Q: The target is the bacterial transcription antitermination protein NusB: MSLDTPDAGSRWTGRHNARAAALQALYECEIGGLTPQQALGVLHHAGPPDVTDPGESEHAFVIALVKGAIANRVALDERIGDAAKNWRVERMAVLDRLVMQLAVEEMMSHRDSPPRVVISEAIELARAFSGEEAAKFVNGVLDGVFRKLKDEGLVDQ

The starting minibinder is: SEIEEAIEKLKKALKRFAEALEEIEKILESPSESAKKFFKQVYNNIKFFYNSVSRLLKFLIEIKEEQ

Predicted complex (target, then binder):
Amino acid sequence: MSLDTPDAGSRWTGRHNARAAALQALYECEIGGLTPQQALGVLHHAGPPDVTDPGESEHAFVIALVKGAIANRVALDERIGDAAKNWRVERMAVLDRLVMQLAVEEMMSHRDSPPRVVISEAIELARAFSGEEAAKFVNGVLDGVFRKLKDEGLVDQ
Amino acid sequence: SEIEEAIEKLKKALKRFAEALEEIEKILESPSESAKKFFKQVYNNIKFFYNSVSRLLKFLIEIKEEQ
């Protein structure tokens, strides 16, 4: 009963965990100096399997997000910096920057993910791991990125 | 030499891993339980590679000493 998590077969539960796993992998690369291969090679958690272990299709999603965010980092940072007016990307808290990089990568490269869901998930990751002020900052920046991408025809309205 | 270059690369990797583990230990003192779980997993993953690289470094040093 206390483990009343969403059904283990739920797409939405799996995708939520996949985004957190991708963020962990990016953080391990950025702070720990792990290669993407090393970080992706340990895609399991110490927690219960029904909470932390994404399915096979979610592994591919995690891998695609991490590799895409790394490969597209310069372009992602340019969009974040442009939307973040008066804030340099390098002065942002590391975790907050990675959350936003991940969200922008997903919006641009995974068109089956509704952009507002991507943004809502990014805000929740920032709130959970960096706090309410980070959540507000991420919200404002990603809203600006989304509006620009929509104006350019790169995401759905 | 190639062995000496490999040894130096592994020493650099271990130093960076150790510095990251120390920083994460400070984060793990945070009162946020969700952040603790997230960063504990990060810690465990980096520690795994620290241990693996340490074993490889010991092996390479032994090989060099045999030459």

A: All structures and effects described here come from computation, not from experiment.

Q: What does serine in place of the binder's Gln41 do?

A: Predicted binding is essentially unchanged. In the binder's second helix, Gln41 rests against the target's Gln24 and hydrogen-bonds to the backbone of its Ala46. Serine hydrogen-bonds to Gln24 instead, while the binder's Phe38 loses its backbone hydrogen bond to that residue. The changes may offset each other, and the parent stays.

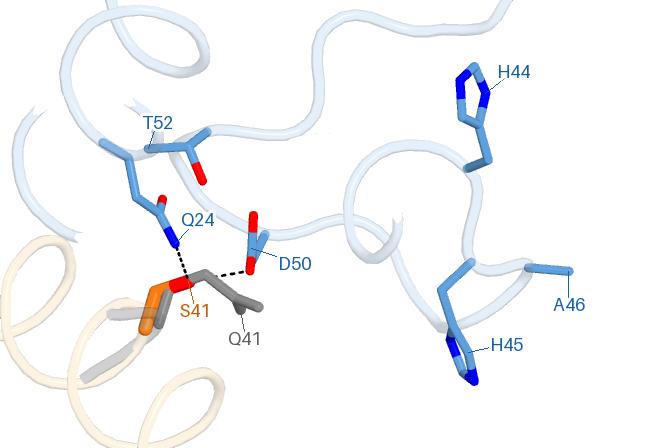
Serine in place of Gln41 near the target's Gln24 and Ala46, with the old side chain gray, the new one orange and target residues blue. The close-ups each come from a single predicted structure, whose polar contacts are dashed; some don't hold up in repeat predictions, and the text doesn't count them.

Q: And histidine in place of Asn44, in the same helix?

A: The mutation is computed to be neutral and is not kept. Neither side chain makes lasting contact with NusB.

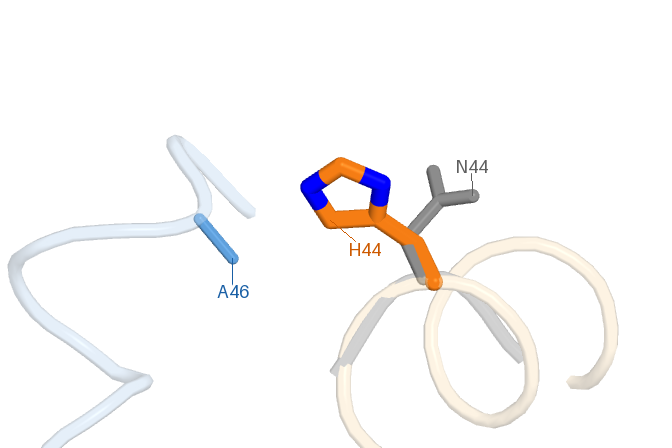
Histidine in place of Asn44, with the target's Ala46.

Q: How does tyrosine in place of the binder's Phe39 fare?

A: This variant is predicted to bind much more weakly. Both rings lie against the target's Tyr27, but the backbone hydrogen bond from the binder's Phe38 to Gln24 disappears. The serine variant loses that bond harmlessly, so the cost may instead lie in burying the added hydroxyl.

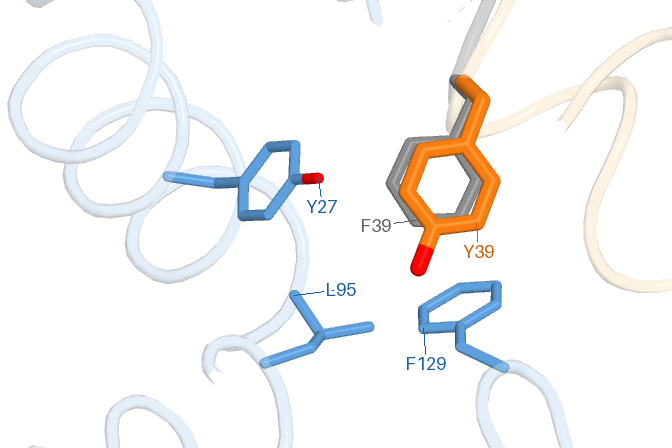
Tyrosine in place of Phe39, with the target's Tyr27, Leu95 and Phe129.

Q: What about glutamate in place of Ala35, earlier in that helix?

A: It is computed to be strongly unfavorable. Alanine sits against the target's Phe129, whereas the variant has no reliable binding arrangement. A long, charged side chain probably cannot fit that close, nonpolar contact.

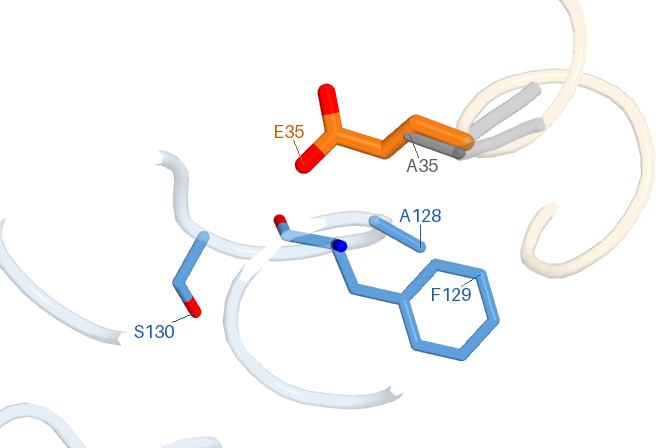
Glutamate in place of Ala35, laid onto the parent's pose beside the target's Ala128, Phe129 and Ser130.

Q: Suppose the binder has isoleucine in place of Phe39.

A: Predicted binding is far weaker. Isoleucine still meets the target's Tyr27, and the binder's Ile24 and Phe38 gain contacts with Ile31 and Tyr27, respectively. However, the binder's Arg16 loses its hold on Glu30 and Gly32, and Phe38 loses its backbone hydrogen bond. A branched side chain may seat the binder differently from a flat ring.

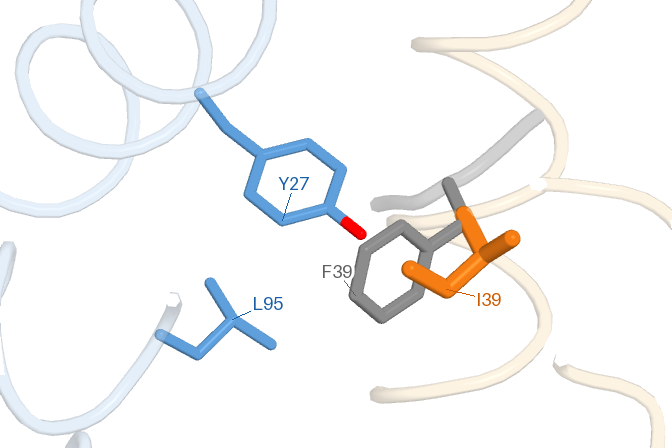
Isoleucine in place of Phe39, with the target's Tyr27 and Leu95.

Q: And asparagine in place of Phe39?

A: That variant is predicted to bind more weakly. The small polar side chain has no stable contact with the target's Tyr27. The binder also loses Arg16's contact with Gly32, Ser34's hydrogen bond to the Ala128 backbone and Phe38's to Gln24. Phenylalanine stays, apparently suiting this spot in both shape and hydrophobicity.

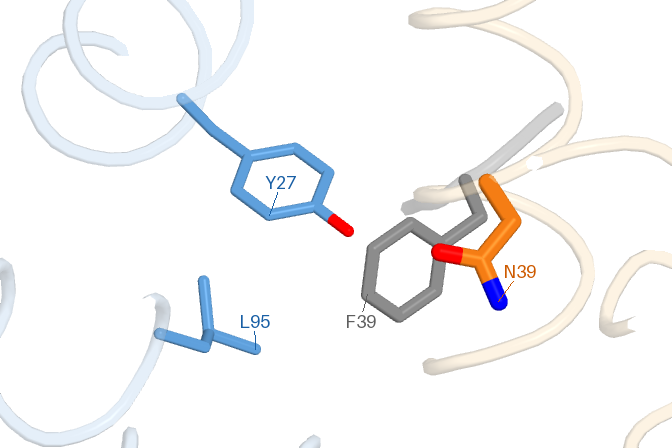
Asparagine in place of Phe39, with the target's Tyr27 and Leu95.

Q: What happens with phenylalanine in place of the binder's Gln41?

A: The mutation is computed to be highly unfavorable. The ring keeps contact with the target's Gln24 and reaches Gly47 and Thr52, but the hydrogen bond to Ala46 goes. Although the binder's Phe39 gains Leu95, its Arg16 leaves Gly32 and its Ser34 no longer bonds to Ala128. Since serine is tolerated, bulk against this target loop is a plausible cause.

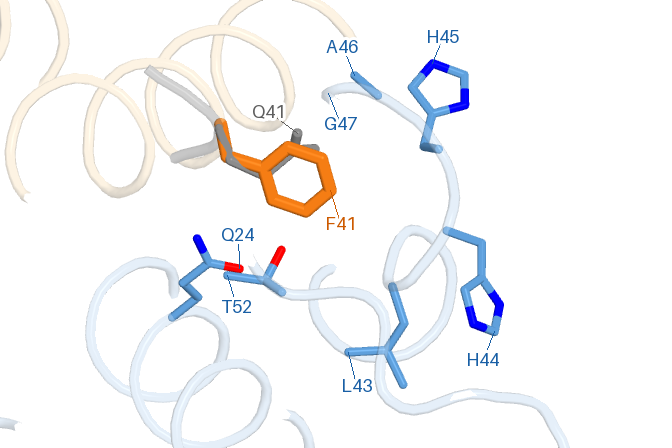
Phenylalanine in place of Gln41, with target residues including Gln24, Ala46, Gly47 and Thr52.

Q: In the binder's first helix, what does methionine in place of Phe17 do?

A: This variant is predicted to bind more tightly and becomes the parent. Phenylalanine presses on the target's Gly32 and Leu34, which methionine only grazes, while the binder's Phe39 gains contact with Leu95. A slimmer, flexible side chain may let the rest of the interface settle.

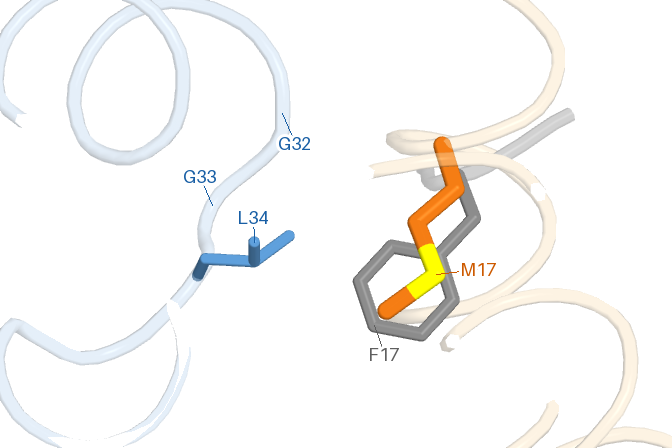
Methionine in place of Phe17, with the target's Gly32, Gly33 and Leu34.

Q: And glutamine in place of its neighbor Arg16?

A: Computed binding stays about level, so arginine remains. It hydrogen-bonds to the backbone of the target's Glu30 and lies over Gly32 and Gly33. Glutamine retains Gly32 and bonds to the Ile31 backbone, apparently an adequate substitute.

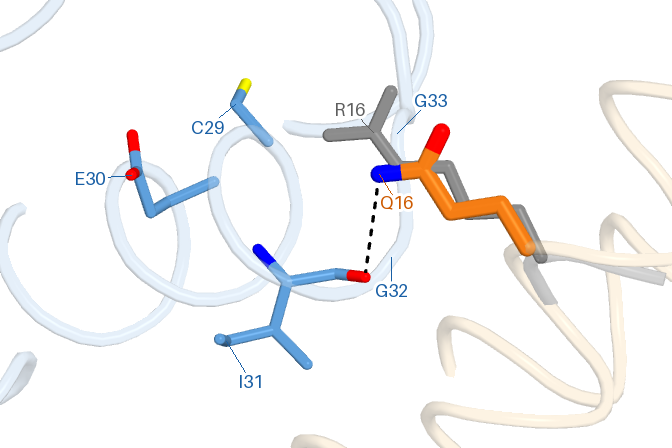
Glutamine in place of Arg16, with the target's Cys29 through Gly33.

Q: What about valine in place of Phe49, in the binder's second helix?

A: It is computed to be favorable, and this variant is the new parent. Phenylalanine touches the target's Leu34, Gln38 and Val42; valine keeps Leu34 and Gln38. The binder's Met17 and Ile46 now pack against Leu34, and its Phe48 reaches His45, though its own Val42 loses Glu28. Removing the ring seems to let neighboring side chains close around Leu34.

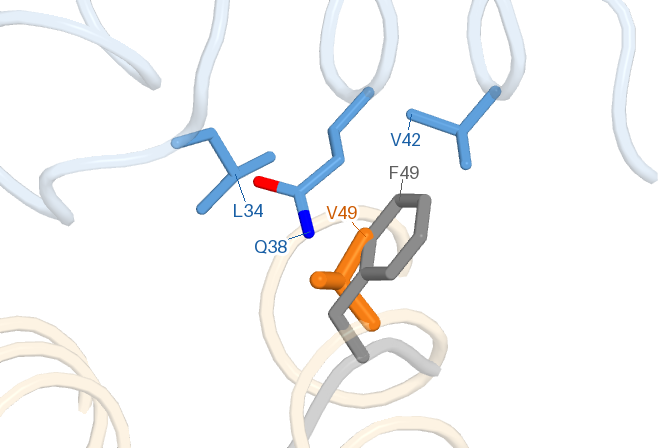
Valine in place of Phe49, with the target's Leu34, Gln38 and Val42.

Q: How does glutamine in place of Arg16 behave in this parent?

A: Again, predicted binding hardly moves, and arginine stays. Glutamine covers the target's Gly32 and Gly33 without the hydrogen bond to Glu30, and the binder's Phe48 loses the target's Val42. Neither the charge nor that bond appears essential.

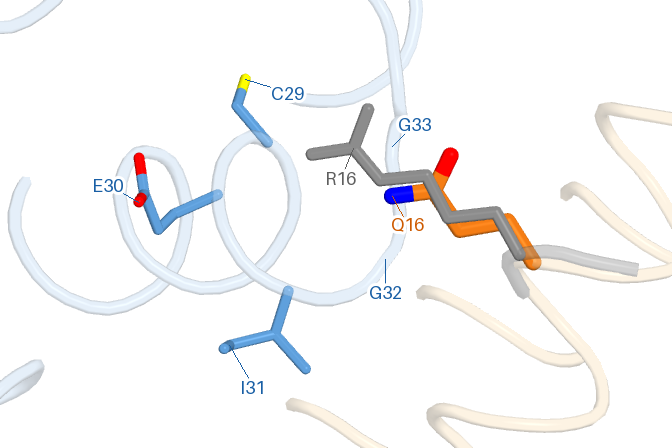
Glutamine in place of Arg16 in the Val49 parent, with the target's Cys29 through Gly33.

Q: What follows from tyrosine in place of the binder's Asn45?

A: The variant is predicted to bind much more weakly. From the second helix, asparagine hydrogen-bonds to the target's Glu28 and touches Glu28 and Val42. Tyrosine also reaches Leu34, Ala39 and Pro48, trading the Glu28 bond for bonds to the Gln38 and Val42 backbones. Meanwhile, the binder's Phe38 loses its hydrogen bond to Gln24, Gln41 leaves that residue, and Ile46 leaves Leu34. The ring may gain its contacts by displacing the helix.

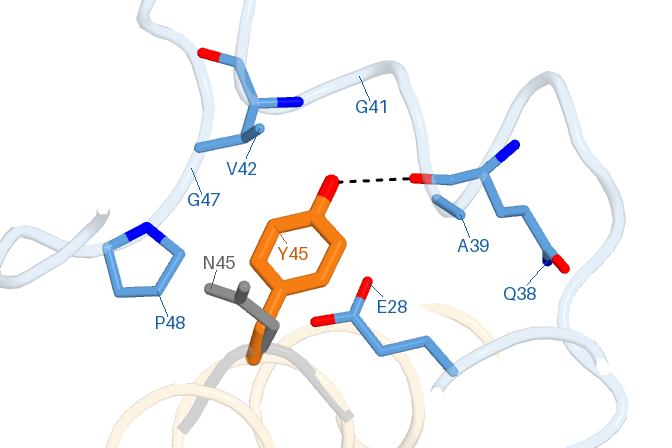
Tyrosine in place of Asn45, with target residues including Glu28, Gln38, Ala39, Val42 and Pro48.

Q: And aspartate in place of the binder's Val49?

A: This is computed to be very unfavorable. Aspartate keeps the target's Leu34 but not Gln38. The binder's Met17 and Ile46 both lose Leu34, and its Ser34 loses the bond to Ala128. A charge probably disrupts this hydrophobic cluster.

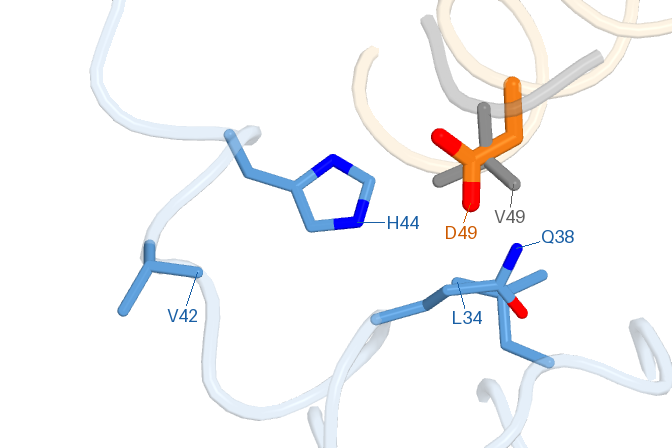
Aspartate in place of Val49, with the target's Leu34, Gln38, Val42 and His44.

Q: What does glutamine in place of Ala13, in the binder's first helix, do?

A: Predicted binding is much the same, so it is not adopted. Alanine has no persistent target contact, while glutamine hydrogen-bonds to the target's Gln38 and Gly33 backbone. Such bonds may merely replace bonds to water.

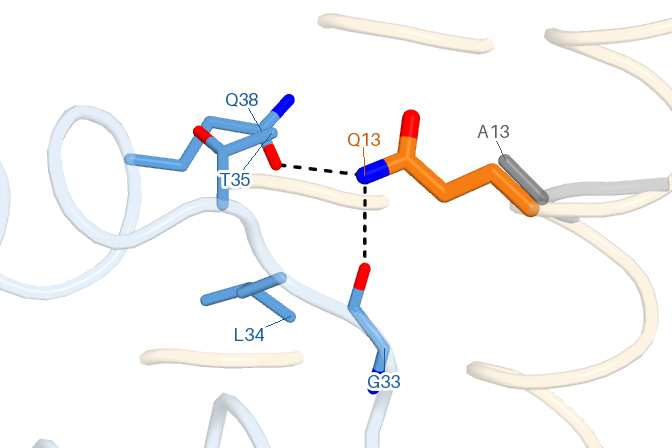
Glutamine in place of Ala13, with the target's Gly33, Leu34, Thr35 and Gln38.

Q: And methionine in place of Glu23, further along that helix?

A: It is computed to be roughly neutral, and the parent stands. Glutamate does not steadily engage NusB. Methionine reaches the target's Ile31, but the binder's Gln41 loses Gln24, perhaps cancelling any gain.

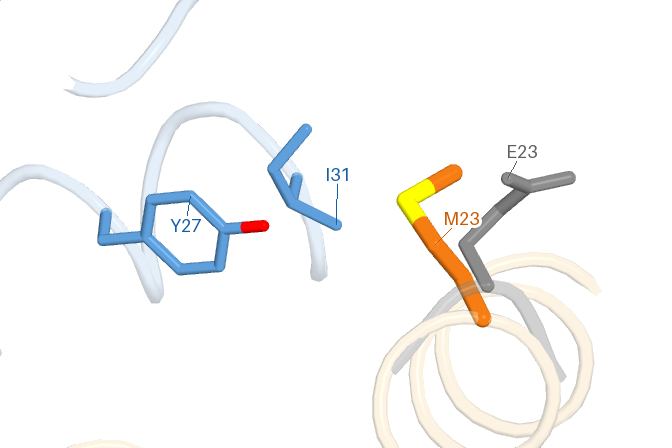
Methionine in place of Glu23, with the target's Tyr27 and Ile31.

Q: How about leucine in place of the binder's Val42?

A: Binding is predicted to be far weaker. Valine, in the second helix, nestles against the target's Gln24 and Tyr27; leucine keeps both and adds Glu28. The contacts alone do not explain the drop, though the space may be too tight for leucine.

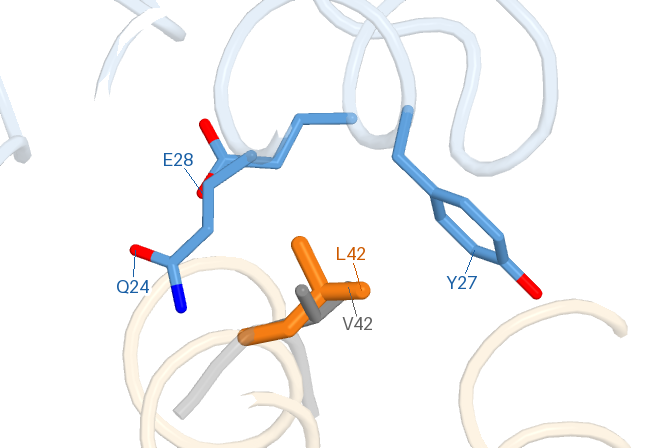
Leucine in place of the binder's Val42, with the target's Gln24, Tyr27 and Glu28.

Q: What about lysine in place of Glu19, in the binder's first helix?

A: The charge reversal is computed to make little difference and is not kept. Neither residue maintains contact with the target.

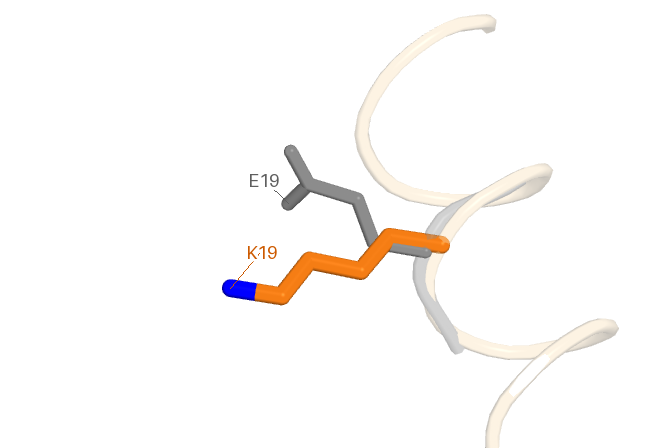
Lysine in place of Glu19, with no target residue close enough to be drawn.

Q: Which design is best overall?

A: The one with methionine in place of Phe17 and valine in place of Phe49. Its interface is modelled with confidence, and it is predicted to bind much more tightly than the start: SEIEEAIEKLKKALKRMAEALEEIEKILESPSESAKKFFKQVYNNIKFVYNSVSRLLKFLIEIKEEQ

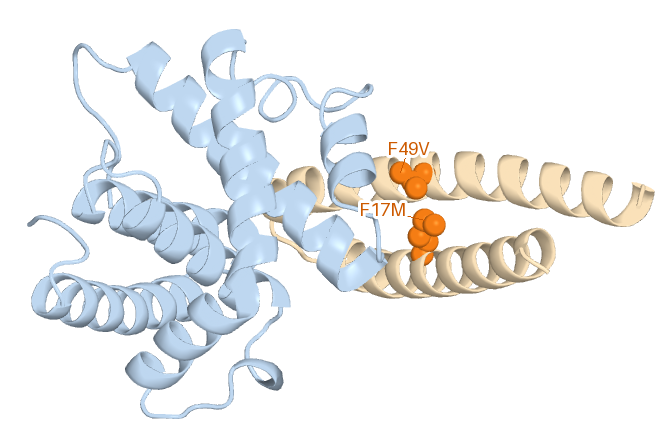
The final complex, with the target pale blue, the binder pale orange and the changed side chains as orange spheres.

Q: What does NusB want from a binder?

A: The predictions favor a closely fitted second helix. The binder's Phe38 sits among the target's Leu23, Gln24, Leu95 and Phe129, and its Ser34 bonds to the Ala128 backbone, though neither is varied here. Binder position 39 prefers phenylalanine against Tyr27 and Leu95, position 35 alanine over glutamate, position 42 valine over leucine, and position 45 a compact hydrogen-bonding partner for Glu28. Around the target's Leu34, the binder's Met17 and Val49 do better than phenylalanines, forming a nonpolar cluster with Ile46. Binder positions 13, 16, 19, 23 and 44 tolerate the mutations tried, without gain.

The predictions argue against aromatic rings at binder positions 41 and 45, negative charge at 35 and 49, and a polar or branched replacement at 39. Extra contacts alone do not bring tighter predicted binding; fit appears to matter more.